# Designing a minibinder against a Microlunatus sensory transduction regulator

The target is a putative sensory transduction regulator from Microlunatus, possibly a single domain of it. The site spans helices, strands and loops, mixing hydrophobic patches with charged side chains.

Target sequence: MGAAAVVQEALEGLGLKWGRRGDTFTVSLPGEHKLATECALEVGAHSVQLRAFVARAPEQDADRVHRWLLERNLRLGGVAFCVDHLGDVYLVGRLPVGGLVADSVDQLLGALAETADSSFDTIVGLGFADSIRREWAWRRARGESTRNLEAFSRLDPGDAP

Starting minibinder, 91 residues: MSRLGRLERLLERVRRSRRRDDDEEFRERFPFISFLPLASRDQRERIREFADNEEIYELLVEFFRTTGSSEDFEDKLDEKLDEIEEALRRR

Predicted starting complex, target first:
């Protein structure tokens, strides 16, 4: 079974939204903290390359975000955070074509999805802190609950005098 | 004995955490900031120009709920922002 057929088999069994164009597959991976993470899988001659989009370049404190990503990478297996030339944040991984089975694809996609989902609030809390403060203020002004911002409670501006 | 894969287990966990799949659960779980970091810098600047317009933020929350983090998200968000800006010019 060819590598592309193995990738397709892995995606078909899970009830995911996915598509294929040539040797490139795309899949939307749901999460608990990040609604969905878009992932591309490119089937090449020697490897399947996976890339998951996490967030656009930070609005602020990019140096702190980058440090955090590098430190997080120490605890990851088979996947890694990276930034592109625009500073956008991705997770990447590779699988060799030799010996590829659907379980290998499932394991790596799971790692990417779990890592994106579990890291999202930290990345956003560091890199988009001012936007979080604005949402807090906006919700208070409307009398709306701020419960869904509890992950960012240290950024709560409180009531202004 | 068959064991669930890592991604398969994640999907089951997500399904359990979304017991009430309706608008109220969505708003309680996913603040606007969950989606803003997926928009480009230019798109975020356009959104900020609506800062005090609560009606527009409601439209954007609904947009994010329906289109989330899709492959064509950036293009769809541009279309939505163009639509909003045109509607404002008519008022």
């Amino acid at each position: 079974m060819g590598a592309a057929a193995v990738v397709q088999e892995a995606l078909e069994g899970l009830g995911l939204k996915w598509g294929r164009r040539g040797d490139t597959f795309t899949v939307s991976l749901p999460g608990e903290h990040k609604l969905a993470t878009e992932c591309a899988l490119e089937v090449g001659a020697h490897s399947v390359q996976l890339r998951a989009f996490v967030a656009r370049a930070p609005e602020q404190d990019a140096d702190r975000v980058h440090r955090w990503l590098l430190e997080r990478n120490l605890r990851l297996g088979g996947v890694a955070f990276c930034v592109d030339h625009l500073g956008d944040v991705y997770l990447v991984g590779r699988l060799p074509v030799g010996g590829l089975v659907a379980d290998s694809v499932d394991q790596l996609l799971g790692a990417l999805a779990e890592t994106a989902d579990s890291s999202f609030d930290t990345i956003v809390g560091l890199g988009f802190a001012d936007s979080i403060r604005r949402e807090w203020a906006w919700r208070r002004a409307r009398g709306e609950s701020t419960r869904n911002l509890e992950a960012f409670s240290r950024l709560d501006p409180g009531d202004a005098p | 004995m068959s064991r669930l894969g890592r991604l398969e287990r994640l999907l089951e966990r997500v399904r359990r955490s979304r017991r009430r799949d309706d608008d109220e659960e969505f708003r309680e779980r996913f603040p606007f900031i969950s989606f803003l970091p997926l928009a480009s810098r230019d798109q975020r600047e356009r959104i900020r120009e609506f800062a005090d317009n609560e009606e527009i933020y409601e439209l954007l929350v609904e947009f994010f709920r329906t289109t989330g983090s899709s492959e064509d998200f950036e293009d769809k968000l541009d279309e939505k922002l163009d639509e909003i800006e045109e509607a404002l010019r008519r008022r």

All structures and binding outcomes here are computed, not measured. Each trial makes substitutions in the template, the best binder so far.

## Trial 1: Arg13→Asn + Ile33→Asn

Binder Arg13 forms a salt bridge with target Glu32. Binder Ile33, in helix 3, nestles among target Val124, Ser131, Ile132 and Phe152, its backbone hydrogen-bonding to Glu135.

The predicted effect on binding is strongly detrimental. No reliable bound structure emerges. A polar amide plausibly suits that mostly hydrophobic pocket poorly, though removing the positive charge could also matter.

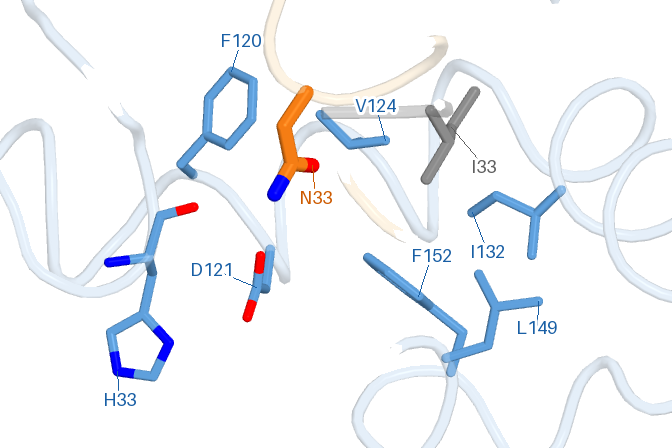
Ile33→Asn overlaid on the template's pose near target Val124, Ile132 and Phe152, with the old side chain gray, the new one orange and target residues blue. Throughout, dashed lines are the polar contacts of just the one model drawn; the text counts only contacts that most of the models share.

## Trial 2: Leu11→Val + Glu71→Gly

Binder Leu11, in helix 1, rests against target Leu14, Leu16 and Pro30. Glu71, in a binder loop, hydrogen-bonds to target Thr26.

With these substitutions, predicted binding comes out about equal to the template's, and the template stays. Valine loses target Leu14 and glycine loses the hydrogen bond, while binder Leu7 picks up target Leu16. The lost contacts seem dispensable or compensated.

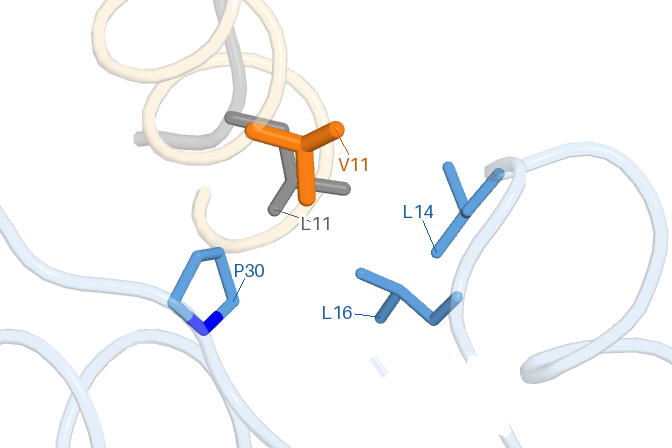
Leu11→Val beside target Leu14, Leu16 and Pro30.

## Trial 3: Phe35→Trp + Tyr57→Val

Binder Phe35, in helix 3, touches target Leu35, and binder Tyr57, in helix 5, lies against target Trp138.

This variant is one to drop, predicted to bind far worse. Neither new residue holds a lasting contact. Tryptophan may be too bulky and valine too short, but their effects can't be separated.

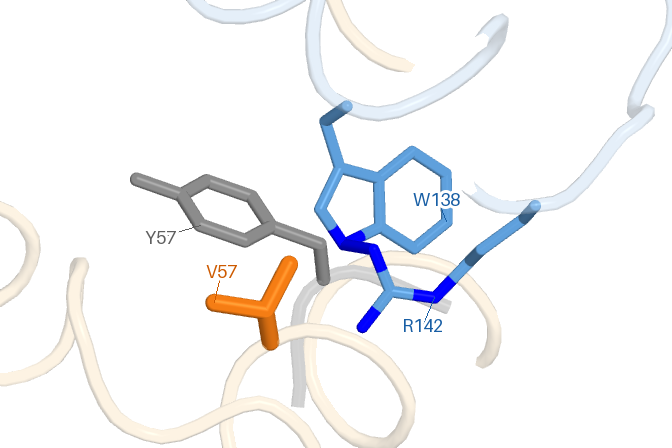
Tyr57→Val near target Trp138 and Arg142, with the template overlaid on the new pose.

## Trial 4: Phe26→Gln + Phe30→Ala

Both phenylalanines, in binder helix 2 and the following loop, press against target Leu35.

Going by the prediction, the pair weakens binding. Both positions let go of Leu35, and binder Pro31 loses target Asn148 and Leu149. Stripping hydrophobic cover from Leu35 is a likely cost.

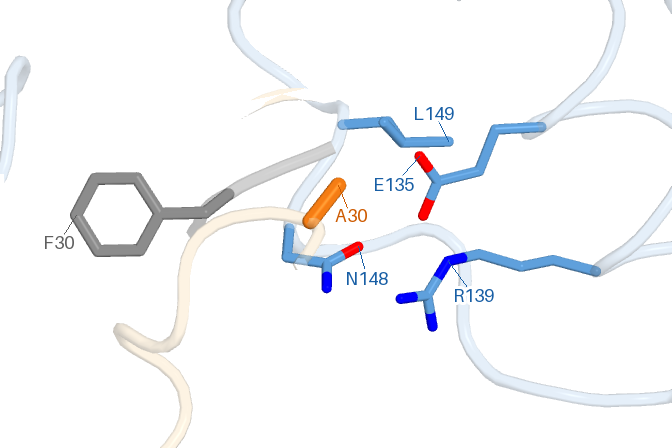
Phe30→Ala near target Glu135, Arg139, Asn148 and Leu149, with the template overlaid on the new pose.

## Trial 5: Arg27→Lys + Phe64→Ile + Glu71→Tyr

Binder Arg27, in helix 2, makes a backbone hydrogen bond with target Asn148. Binder Phe64, in helix 5, grazes target Leu35, and binder Glu71 bonds to target Thr26.

Against the target, this variant is predicted to perform far worse than the template. Lysine keeps the backbone bond, isoleucine still grazes Leu35, and tyrosine only brushes target Ser28 and Glu38. Losing the Thr26 bond is tolerated in trial 2, so the contacts don't explain this drop.

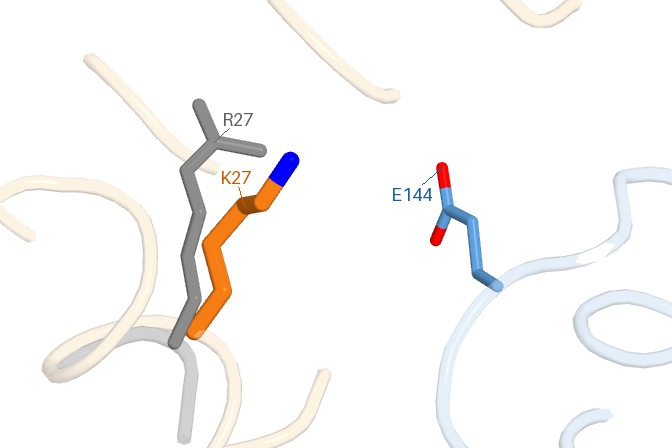
Arg27→Lys near target Glu144.

## Trial 6: Pro31→Gly + Pro37→Ala

Binder loop residue Pro31 sits against target Asn148 and Leu149. Binder Pro37, in helix 3, contacts target Val124 and Phe128 and bonds backbone to backbone with Arg56.

For this pair, modelled binding worsens sharply. Glycine loses its hold, alanine trades target Val124 for Phe120, and nearby backbone bonds to target Asn148 and Glu135 disappear. The rigid prolines probably keep this segment in shape.

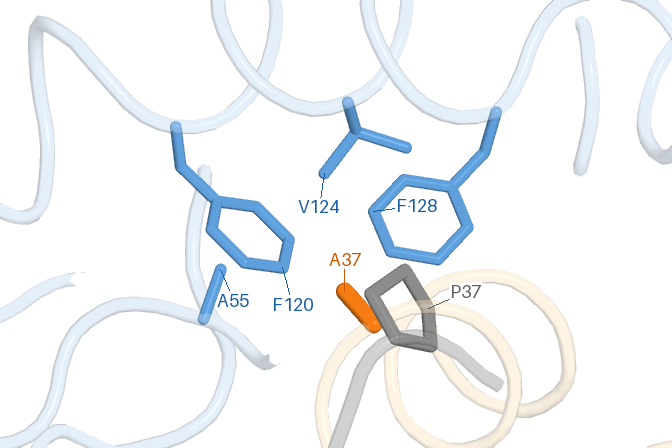
Pro37→Ala among target Ala55, Phe120, Val124 and Phe128.

## Trial 7: Leu10→Phe + Glu54→Pro

Binder Leu10, in helix 1, touches target Ala113 and Glu114. Binder Glu54, at the start of helix 5, forms a salt bridge with target Arg142.

The predicted effect on binding is favorable, and this becomes the template. Phenylalanine keeps leucine's contacts and adds target Gly31 and Asp117, apparently filling space between a loop and a helix. Proline gives up the salt bridge but still touches Arg142, and often suits a helix's first turn. Either substitution could be responsible.

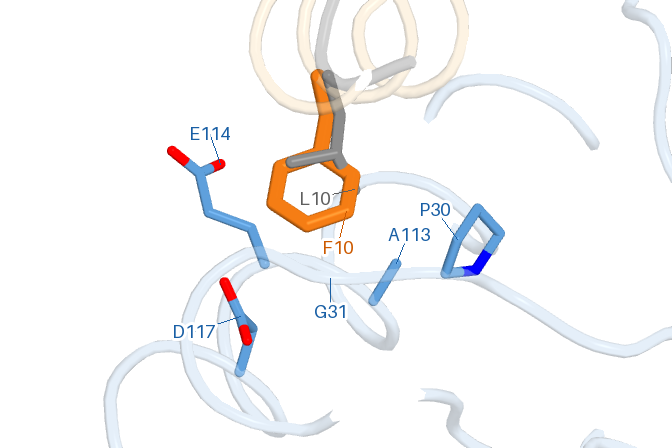
Leu10→Phe among target Gly31, Ala113, Glu114 and Asp117.

## Trial 8: Arg48→Tyr + Asn53→Asp + Tyr57→Phe

Binder Arg48, in helix 4, pairs with target Glu59 and hydrogen-bonds to Ser131, but lies against the target's likewise positive Arg134. Binder loop residue Asn53 skims target Arg142, and binder Tyr57 contacts target Trp138.

With these substitutions, computed binding comes out stronger, and all three join the template. Tyr48 hydrogen-bonds to target Glu59 and Ser131 and lies against Arg134 and Trp138. Phe57 spreads across target Trp138, Arg139, Arg142 and Glu144, while Asp53 stays peripheral. Less repulsion and fuller packing around Trp138 are likely reasons, though no substitution is isolated.

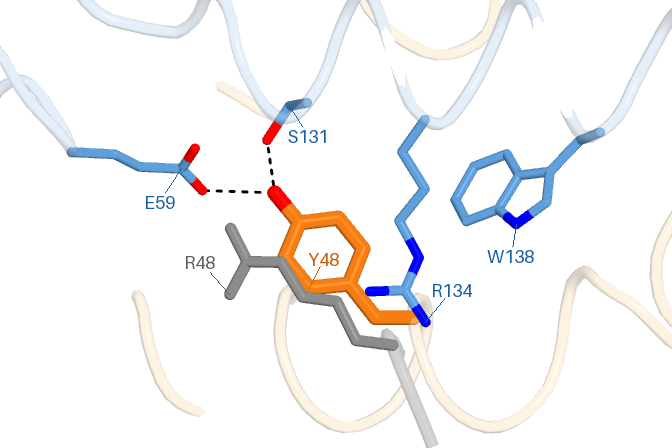
Arg48→Tyr with target Glu59, Ser131, Arg134 and Trp138.

## Trial 9: Arg29→Asp + Gly68→Asp

Binder Arg29, in helix 2, hydrogen-bonds to the backbone of target Glu32. Binder loop residue Gly68 lightly touches target Leu35.

This variant is dropped, with weaker predicted binding. Asp68 gains a salt bridge to target Lys17, but Asp29 loses Glu32 and bonds to target Asn148 in place of binder Arg27. Aspartate's side chain cannot donate arginine's hydrogen bond, which may contribute.

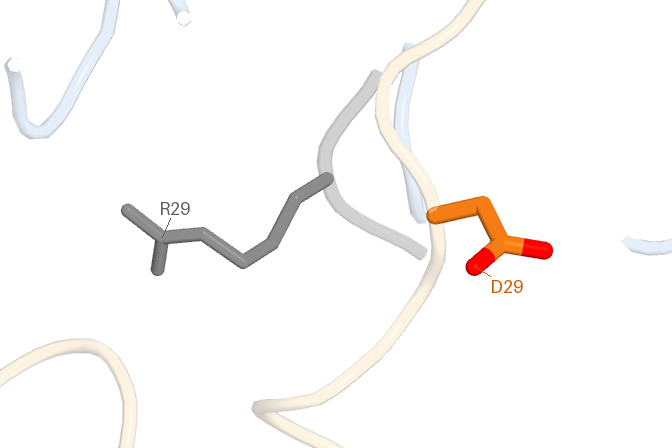
Arg29→Asp, with the template overlaid on the new pose and no target residue close enough to draw.

## Trial 10: Glu28→Arg + Ile33→Leu + Val61→Met

Binder Glu28, in helix 2, brushes target Arg147 and Asn148. Binder Ile33 occupies its pocket, and Val61, in helix 5, has no consistent target partner.

The expectation is that this set greatly weakens binding. Arg28 only grazes target Arg139, and Met61 remains unengaged. Leu33 keeps target Ile132 and Phe152 but loses Val124, Ser131 and the Glu135 bond, suggesting that side-chain branching matters here.

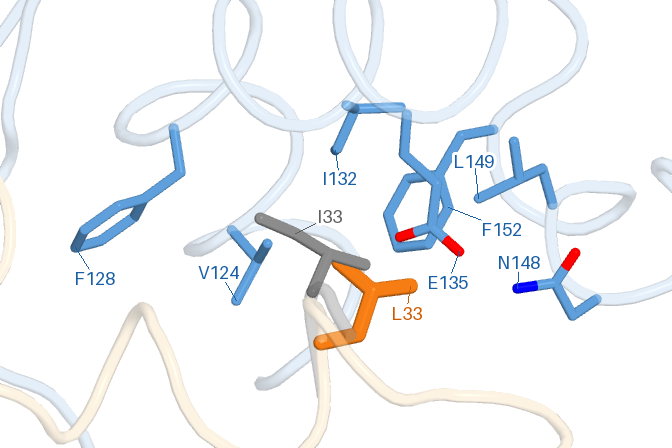
Ile33→Leu near target Val124, Ile132, Glu135 and Phe152.

## Trial 11: Ser17→Lys + Ser70→Phe

Binder Ser17, in helix 1, rests on target Glu32, and binder loop residue Ser70 just reaches target Glu38.

In the prediction, this variant performs far worse than the template. Phenylalanine settles against target Leu35, Ala36 and Glu38, yet lysine hardly touches Glu32, and binder Phe10, Arg13 and Arg27 each lose an interaction. The added bulk may displace neighboring parts of the interface.

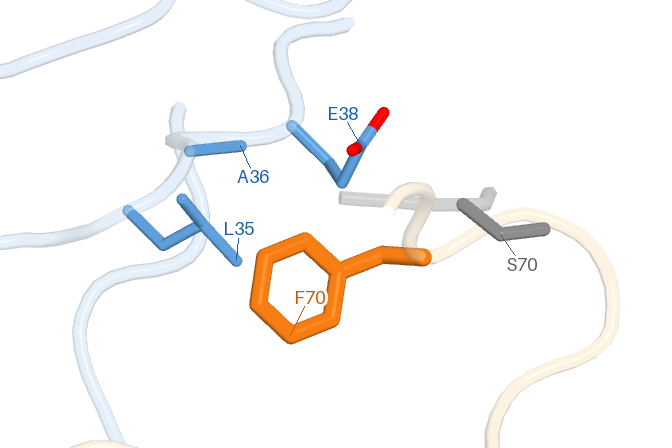
Ser70→Phe beside target Leu35, Ala36 and Glu38.

## Trial 12: Pro37→Ala + Leu38→Val

In helix 3, binder Pro37 now contacts target Phe120, Val124 and Phe128, and binder Leu38 contacts target Phe53. Both make backbone bonds with target Arg56.

Here, predicted binding worsens. Both new residues keep those partners, so their contacts offer little explanation. Lost rigidity or looser packing by smaller side chains may be responsible.

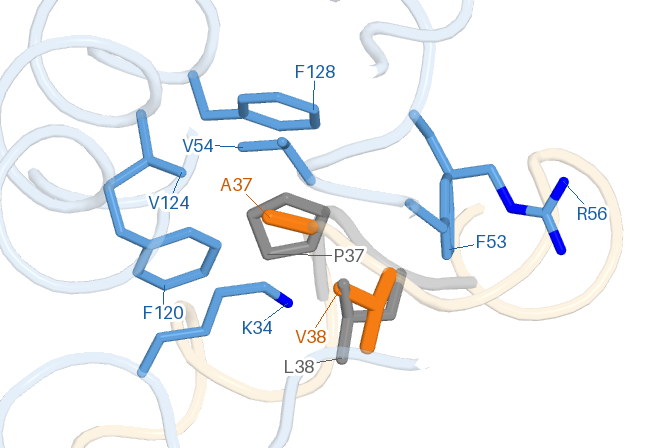
Pro37→Ala + Leu38→Val with target Phe53, Arg56, Phe120, Val124 and Phe128.

## Trial 13: Arg29→Asp + Ile33→Leu + Pro37→Ala

Binder Arg29 bonds to target Glu32, while binder Ile33 and Pro37 share the hydrophobic surface around target Val124.

The computed effect on binding is severely detrimental. Asp29 loses Glu32, Leu33 retains only target Phe152, and Ala37 loses Val124. The segment probably fits less snugly as a whole.

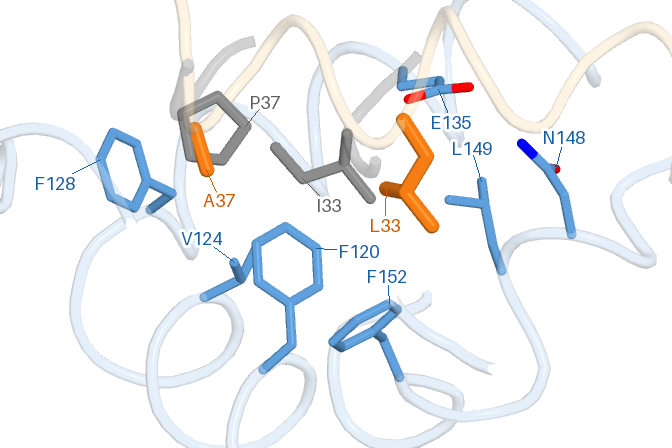
Ile33→Leu + Pro37→Ala near target Phe120, Val124, Phe128 and Phe152.

## Trial 14: Arg29→Tyr + Ala51→Leu

Binder Arg29 reaches the backbone of target Glu32, and binder Ala51, in helix 4, sits against target Trp138.

With this pair, predicted binding comes out much weaker than the template's. The binder cannot be placed reliably. Leucine might crowd Trp138, or tyrosine might be a poor stand-in for arginine.

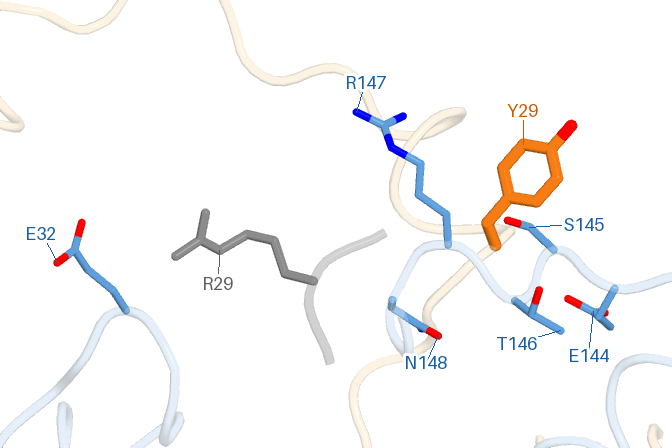
Arg29→Tyr overlaid on the template's pose near target Glu32, Arg147 and Asn148.

## Trial 15: Phe30→Leu + Ile33→Leu

Binder Phe30 covers target Leu35, while binder Ile33 sits among target Val124, Ser131, Ile132 and Phe152.

This variant is discarded, as it is expected to bind far worse. Leu30 keeps Leu35 and bonds to target Asn148, which binder Arg27 and Pro31 release. Leu33 loses target Val124, Phe152 and the Glu135 bond. Shape again seems important, although Ile33→Leu is never tested alone.

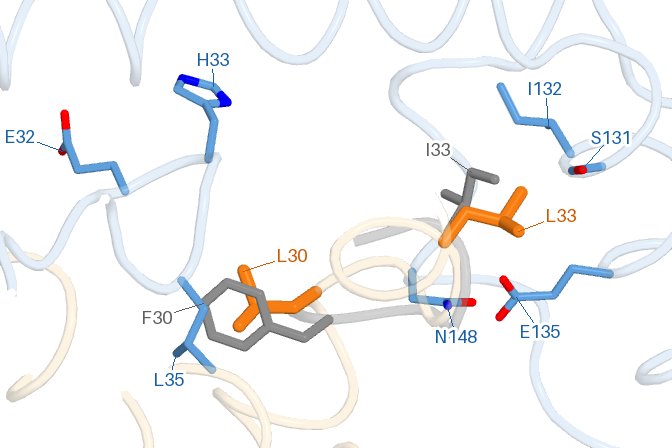
Phe30→Leu + Ile33→Leu near target Leu35, Ser131, Ile132 and Asn148.

## The resulting design

The overall best comes from trial 8 and carries Leu10→Phe + Arg48→Tyr + Asn53→Asp + Glu54→Pro + Tyr57→Phe. Its interface is modelled with confidence, and it is predicted to bind far better than the start.

Final sequence: MSRLGRLERFLERVRRSRRRDDDEEFRERFPFISFLPLASRDQRERIYEFADDPEIFELLVEFFRTTGSSEDFEDKLDEKLDEIEEALRRR

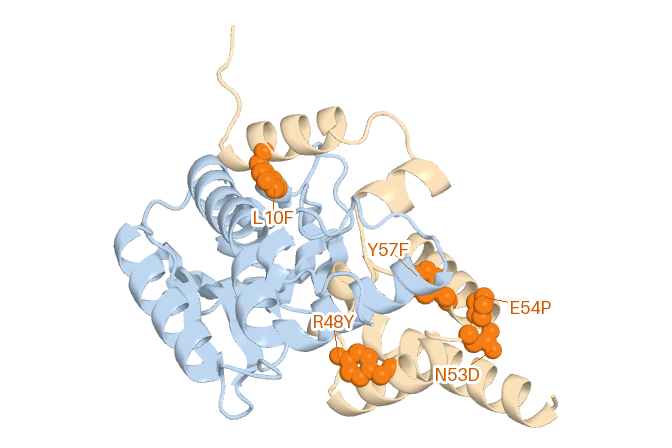
The final complex, with the target pale blue, the binder pale orange and the substituted side chains as orange spheres.

## What this target wants

The predictions favor a closely fitted hydrophobic center: binder Ile33 against target Val124, Ile132 and Phe152, binder Pro37 and Leu38 bonded to target Arg56, and binder phenylalanines 26, 30 and 35 around target Leu35.

On the flanks, they favor aromatics: binder Phe10 between target Gly31 and Ala113, and binder Tyr48 and Phe57 around target Trp138, with small Ala51 alongside. These preferences are inferred from grouped substitutions.

They argue against asparagine or even leucine at binder position 33, removing the central prolines, replacing Arg29, and adding bulk at 17 and 70 together. Many weaker variants also lose the backbone bond between binder Arg27 and target Asn148, so it looks worth preserving.